# Redesigning a nanobody against a plant cupin

The target was a cupin type-2 domain-containing protein from Viridiplantae.

Target sequence: MRERLQAEGYRVTRYAFPPGTEFPEHTHGVHKKDSILSGRFLFRMDGTDVILEAGDCIEVPAGKPHYARVVGDDAVDFIDASRI

Starting nanobody, numbered sequentially along the chain: EVQLVESGGGLVQAGGSLGLSCSASGLPYGYVALGWYRQAPGKQREFVARIFNNGIIDYADTVKGRFTISRDNAKNTVYLQMNSLKPEDTAVYYCSSLDYDLTEYWGQGTLVTVSS

A model of the two together, with the target as the first chain:
């Protein structure tokens, strides 16, 4: 997956964010694929809340409003792939 | 346009203290994290300290207990108080920010020289 994403023009970066880190609702001009390695990451998109955990991933289209927050007591460790 | 401007660098003797500041402007959504990195000549840039938008702070092991990061959100300014300085702390110190879309921005750097 990581090799295929890079071949498709994605910039792949690993992040770790502490509990309670919040991403207020926003849009971005690039397509993103986020893959969770550990911790619990709440995403809200299209009026629906989902909690992502290890092994889960989510695609966020360019221009799509979304919100995210680290929930639980552990940091979220994840990989962000952003299409340039 | 995002701009990060560092100040406060200079020459200081070992055991001394120095305060750095960084003013951030042009962040369209604010920030996820503000922080400091440093790069000694011929070395890779290394993490020093950062503060997240929820107030949680992270330090590199090499500076814990000696450096203190703080912020003034009304001014979008982050500070680094450096105490008990050692010659190995000599480096260009860079302010950094991580935006909500996970874009990293960097300042031009401010030189800190610690003489023995």
């Amino acid at each position: 997956m990581r090799e295929r994403l890079q071949a498709e023009g994605y910039r792949v970066t690993r992040y770790a964010f502490p509990p309670g880190t919040e991403f207020p609702e926003h849009t971005h001009g690039v397509h993103k694929k986020d893959s969770i390695l550990s911790g619990r990451f709440l995403f809200r998109m299209d009026g629906t809340d989902v909690i992502l955990e290890a092994g889960d991933c989510i695609e966020v289209p360019a221009g799509k409003p979304h919100y995210a927050r680290v929930v639980g007591d552990d940091a979220v460790d994840f990989i962000d792939a952003s299409r340039i | 346009e995002v701009q990060l401007v560092e100040s406060g660098g200079g020459l200081v003797q070992a055991g001394g203290s120095l305060g750095l500041s960084c003013s951030a402007s042009g962040l369209p959504y604010g920030y996820v994290a503000l922080g400091w990195y440093r790069q000694a000549p011929g070395k890779q840039r290394e993490f020093v300290a950062r503060i997240f938008n929820n107030g949680i702070i992270d330090y590199a092991d090499t500076v814990k207990g000696r450096f203190t990061i703080s912020r003034d959100n009304a001014k979008n300014t982050v500070y680094l108080q450096m105490n008990s300085l050692k010659p190995e702390d000599t480096a260009v110190y860079y302010c950094s920010s991580l935006d909500y879309d996970l874009t990293e921005y960097w300042g031009q750097g401010t030189l800190v020289t610690v003489s023995s």

All structures and outcomes here were computed, by comparing predicted interfaces, and none was measured.

## Round 1: F52M/L98R

The nanobody's F52, in CDR2, rested on target F17 and P18, and L98, in CDR3, on target Y15 and F17. F52M/L98R was predicted to impair binding. The variant could not be placed reliably, perhaps because it lost a ring and brought a charge to an aromatic patch. The starting design remained the parent.

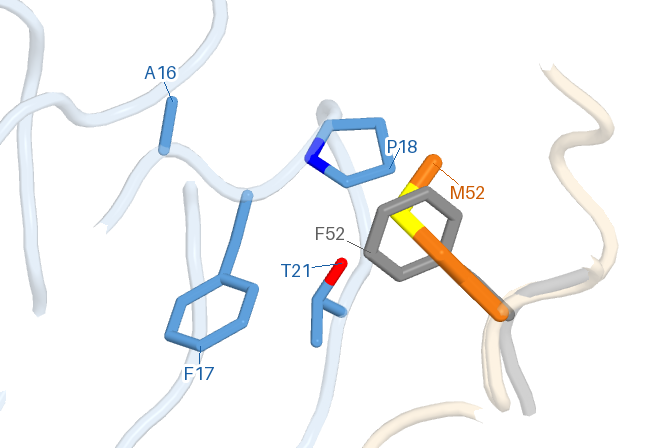
F52M overlaid on the parent's pose near target F17 and P18, with the old side chain gray, the new one orange and target residues blue. Each close-up shows one of several predicted models, with close polar atoms joined by dashes; a bond that most other predictions lack is treated as absent in the text.

## Round 2: N54F/D101H/L102F

In CDR2, N54 hydrogen-bonded to the backbone of target P19. In CDR3, D101 touched target H28 and bonded through its backbone to K32, while L102 sat among target Y15, F17, F23, F78 and D80, its backbone bonded to Y15. By the model, N54F/D101H/L102F was less likely to bind. No dependable pose emerged. Phenylalanine cannot supply asparagine's hydrogen bond, and may have crowded the site around 102.

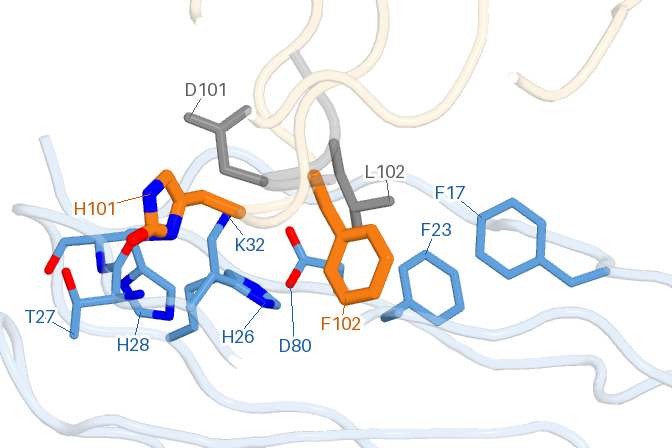
L102F and D101H with target F17, F23, H28, K32 and D80.

## Round 3: F52I/I56W/D101E

Binder F52 and I56, both in CDR2, shared target P18, and binder D101 lay against target H28. F52I/I56W/D101E left predicted binding essentially unchanged and was not kept. I52 touched target P18 and T21 but no longer F17, W56 covered target P18 and P19, and E101 preserved the aspartate's contacts. Binder R50 gained a hydrogen bond to the backbone of target A16, so gains and losses may have cancelled.

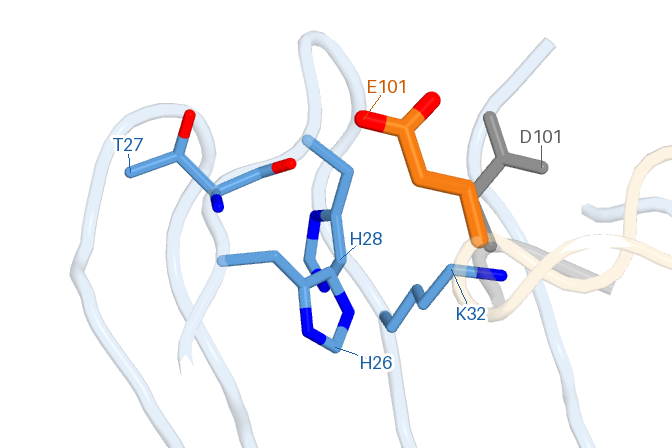
D101E beside target H26, H28 and K32.

## Round 4: F52S/Y100F

This pair altered F52, over target F17 and P18, and CDR3's Y100, against target F23 and P24. The substitutions were predicted to destabilize the complex, and the binding geometry became uncertain. Serine offers little of phenylalanine's nonpolar surface, a plausible cause, although the missing tyrosine hydroxyl could also have mattered.

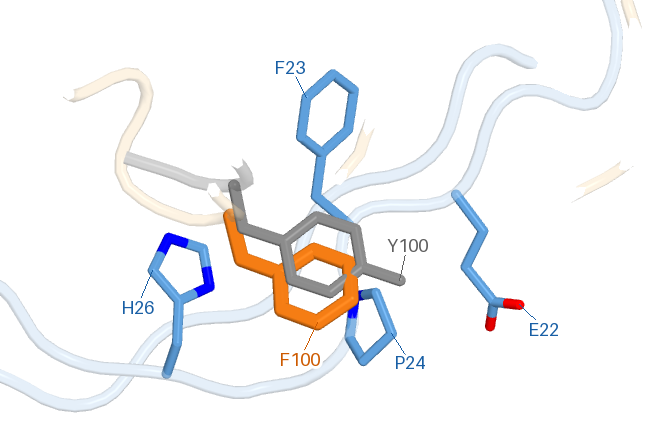
Y100F beside target F23, P24 and H26.

## Round 5: N54D/Y100L/L102Y

In the parent, N54 bonded to target P19, Y100 lay on target F23 and P24, and L102 occupied the target's aromatic cluster. The model expected poorer binding from N54D/Y100L/L102Y and gave no trustworthy arrangement. Aspartate lacks the amide's hydrogen-bond donor, and tyrosine may have been too large or polar for the leucine's place.

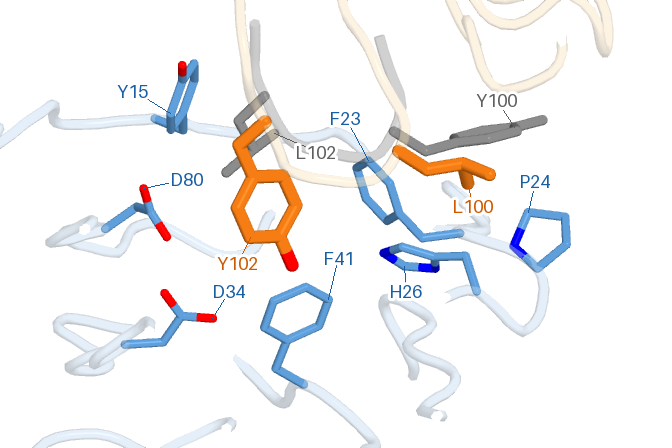
L102Y and Y100L with target Y15, F23, P24, H26 and D80.

## Round 6: F52L/N54Y/L102K

Binder F52 and N54 held the target stretch from F17 to P19, and binder L102 also touched F17 within the aromatic cluster. F52L/N54Y/L102K came out less likely to bind in the model. Its contacts could not be assigned, but burying lysine among rings would probably be costly, even with target D80 nearby.

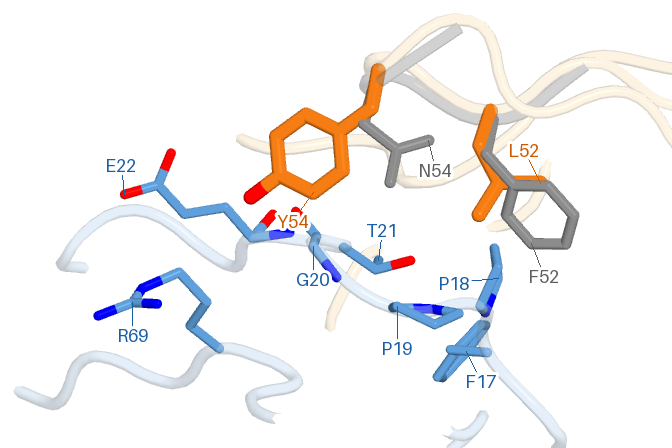
N54Y and F52L superimposed on the parent's pose, near target F17, P18, P19 and G20.

## Round 7: N53S/L102M

CDR2's N53 hydrogen-bonded to the backbone of target E22, and L102 nestled against target Y15, F17 and their neighbours. Impaired binding was predicted for N53S/L102M, with no well-defined complex. Serine may have been too short to reach the backbone, or flexible methionine a poor replacement for branched leucine.

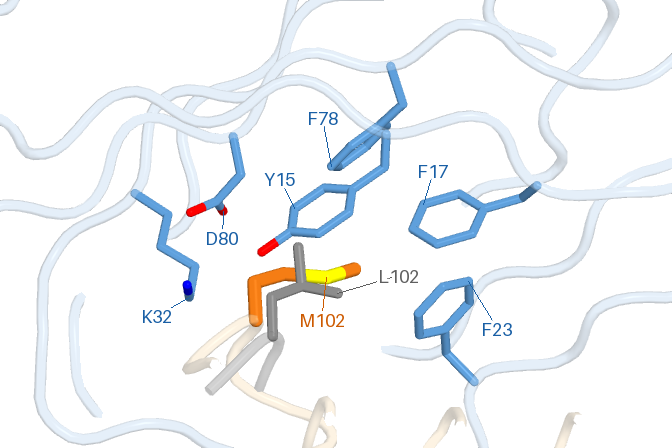
L102M among target Y15, F17, F23 and F78.

## Round 8: G30R/N53H/I56Y

G30, in CDR1, had no persistent target contact, whereas N53 bonded to target E22 and I56 touched target P18. G30R/N53H/I56Y was predicted to stabilize the complex greatly and became the parent.

Y56 now spanned target P18 and P19, while neither R30 nor H53 engaged the target steadily. Binder E104 gained a hydrogen bond to target Y15, L102 lost its backbone bond to that residue, and L98 lost contact with target F17. Aromatic rings pack well on proline, making Y56 an attractive explanation. It was not tested alone, however, and tryptophan had reached the same prolines in round 3 without a net gain.

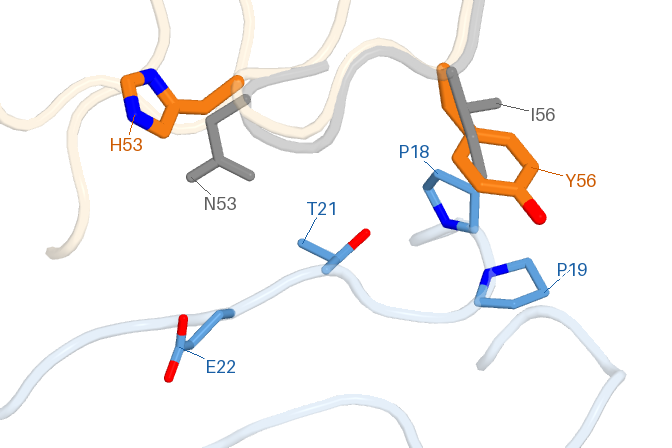
I56Y and N53H with target P18, P19, T21 and E22.

## Round 9: N54M/Y56R

The new parent's N54 bonded to the backbone of target P19 and G20, and its Y56 covered the adjacent prolines. N54M/Y56R was predicted to impair binding severely. The model found no convincing placement, plausibly because CDR2 had given up both an amide and a ring suited to this stretch.

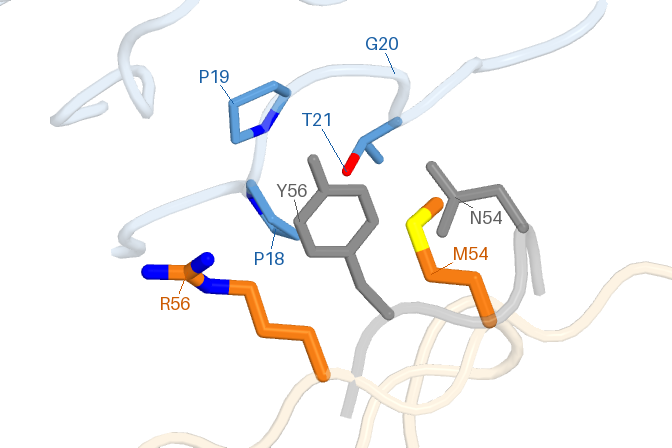
N54M and Y56R near target P18, P19 and G20.

## Round 10: F52L/Y100H/L102W

Here F52 touched target P18, Y100 lay on target P24 and H26 with a backbone bond to H26, and L102 met target Y15, F17, F78 and D80. The model made F52L/Y100H/L102W far less likely to bind and left its orientation unresolved. Tryptophan may have overfilled the leucine's site while the smaller residues at 52 and 100 covered less surface.

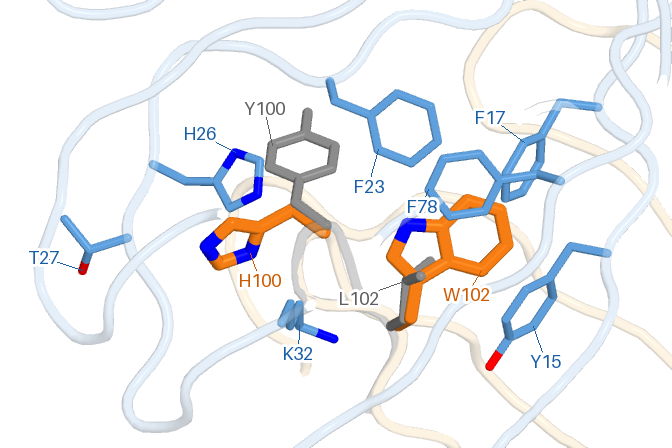
L102W and Y100H laid onto the parent's pose, with target Y15, F17, F23, H26 and F78.

## Round 11: A33H/L34M

Neither A33 nor L34, both in CDR1, made lasting contact with the target. A33H/L34M was predicted to improve binding and was carried forward.

H33 reached target F17, while M34 had no steady partner. Binder Y31 gained target E22 and P24, and F52 regained target F17. Meanwhile, V32 left target F17 and F23, and Y100 lost its backbone bond to target H26. The imidazole may have added ring packing beyond alanine's reach, though either substitution could have helped by resettling CDR1.

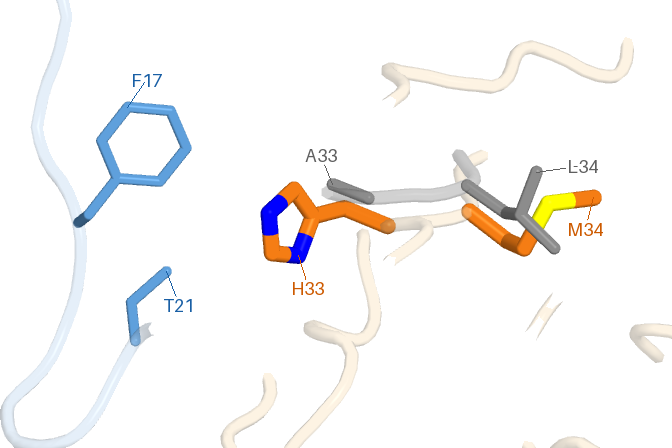
A33H and L34M with target F17 and T21.

## Round 12: Y31W/F52L/Y100L

These substitutions replaced binder rings: Y31 on target E22 and P24, F52 on target F17 and P18, and Y100 on target F23, P24 and H26. A large destabilization was predicted, and no reliable contacts could be read. Leucines probably matched these surfaces less well than flat rings, and tryptophan's bulk may have added strain.

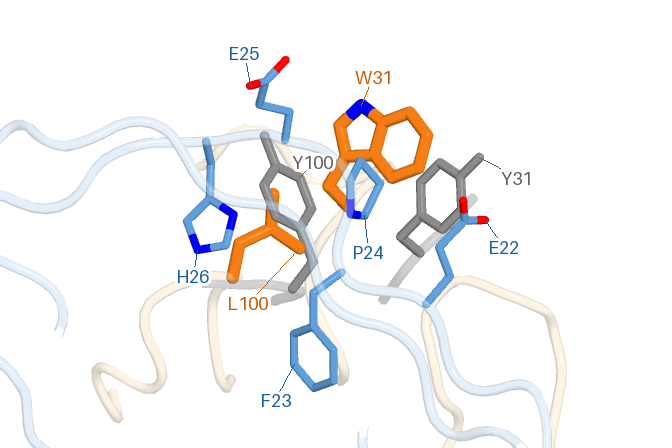
Y100L and Y31W along target E22 to H26.

## Round 13: F52L/Y56R/L102Q

The parent's F52 and Y56 together covered target F17 to P19, and its L102 touched target Y15 and F17. With F52L/Y56R/L102Q, modelled binding became much less likely. The complex had no settled geometry, which would fit the cost of putting charged and polar groups against largely nonpolar surfaces.

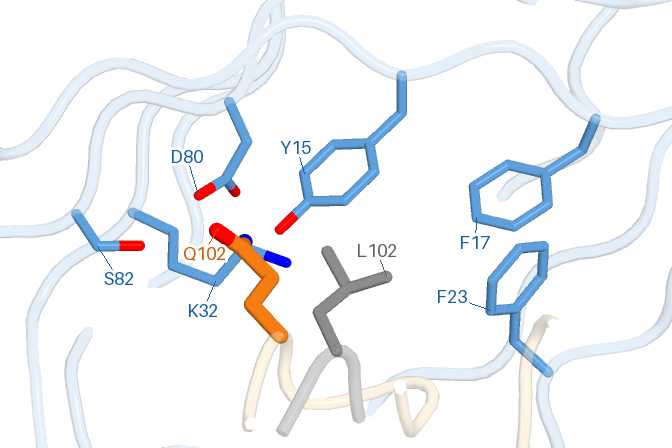
L102Q overlaid on the parent's pose, near target Y15, F17, F23 and D80.

## Round 14: L98H/Y100R

Within CDR3, L98 leaned on target Y15 and F17, and Y100 on target F23, P24 and H26. L98H/Y100R was predicted to destabilize the complex sharply, and the nanobody's position became uncertain. Both replacements were more polar, so weaker hydrophobic packing was a reasonable inference.

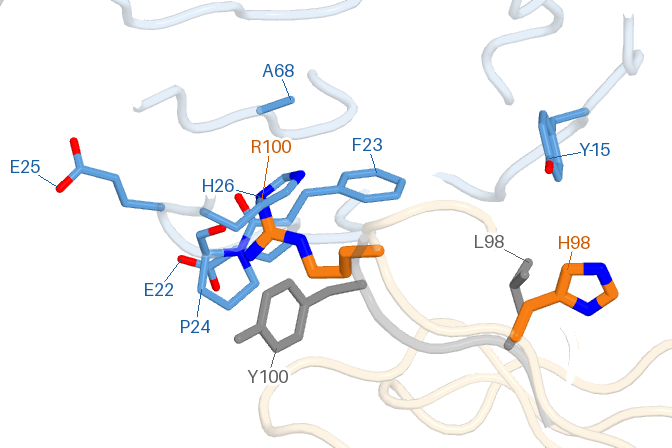
Y100R and L98H superimposed on the parent's pose, with target Y15, F23, P24 and H26.

## Round 15: F52Y/Y100P/D101T

Binder F52 contacted target F17 and P18, Y100 contacted target F23, P24 and H26, and D101 now rested on that same histidine. The prediction for F52Y/Y100P/D101T was strongly impaired binding.

Most contacts nevertheless survived. Y52 kept its packing and added a hydrogen bond to the backbone of target A16, T101 stayed on target H26, and L102 gained target F78. P100 retained target F23 and P24 but lost H26. These contacts hardly explained so large a drop, although proline may have constrained CDR3 unfavorably.

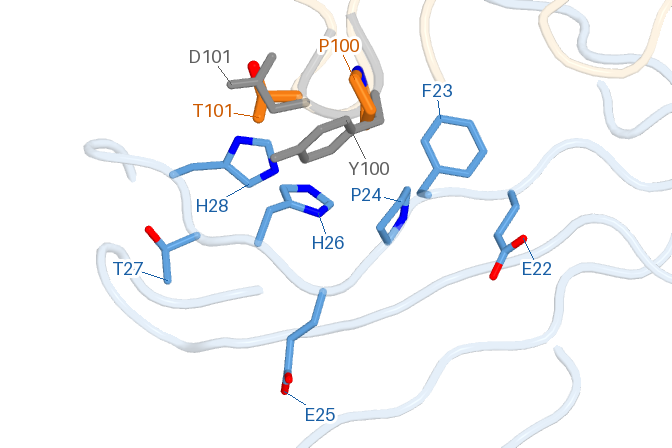
Y100P and D101T with target F23, P24, H26 and H28.

## Round 16: V32S/D58E/D101T

V32 in CDR1 and D58 in CDR2 had no consistent target partners in the parent, while D101 touched target H26. V32S/D58E/D101T was predicted to stabilize the complex and was kept. S32 and E58 formed no steady contacts either, and T101 still touched target H26, so the contacts did not account for the gain. The result did suggest that D101T was not the main liability in round 15.

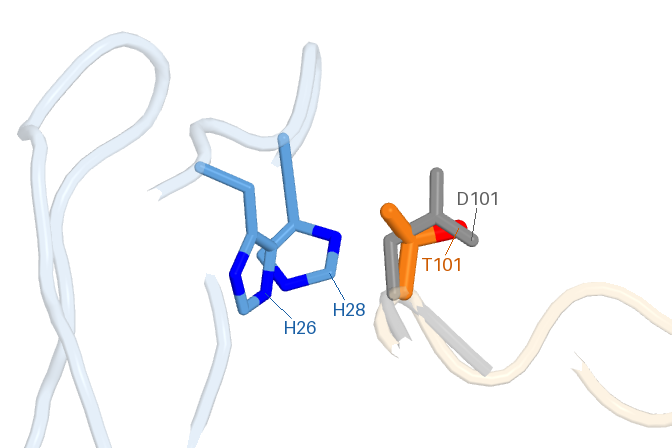
D101T beside target H26 and H28.

## The final design and what the predictions favor

The best design came from round 16 and carried G30R/V32S/A33H/L34M/N53H/I56Y/D58E/D101T. By the model, it was far more likely to bind than the starting nanobody, and its interface was predicted with confidence.

Final sequence: EVQLVESGGGLVQAGGSLGLSCSASGLPYRYSHMGWYRQAPGKQREFVARIFHNGYIEYADTVKGRFTISRDNAKNTVYLQMNSLKPEDTAVYYCSSLDYTLTEYWGQGTLVTVSS

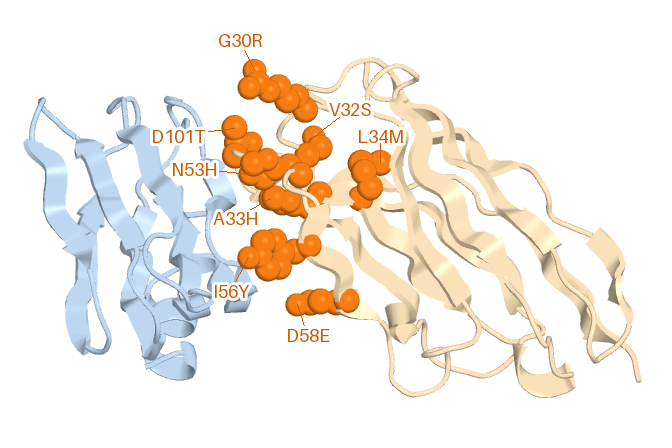
The final complex, with the target pale blue, the nanobody pale orange and side chains that differ from the start as orange spheres.

The predictions favor a binder that covers this target's aromatic residues and prolines with rings and leucines. In CDR3, that means L98 on target Y15 and F17, L102 among target Y15, F17, F78 and D80, and Y100 along target F23, P24 and H26. Position 101 appears more permissive, accepting aspartate, glutamate or threonine.

In CDR2, they favor F52 over target F17 and P18, tyrosine at 56 across target P18 and P19, and asparagine at 54 to bond with the backbone of target P19. Histidine fits at 53, where in the final model it touched target T21 and bonded to the backbone of E22. CDR1 adds H33 against target F17 and Y31 against target E22 and P24.

The predictions argue against replacing binder N54, L98, Y100 or L102, and against arginine at 56. Every variant with such a change fared worse, and none that replaced F52 improved on its parent. Because substitutions always came in groups, these preferences are inferences from combinations, with no single residue's contribution isolated.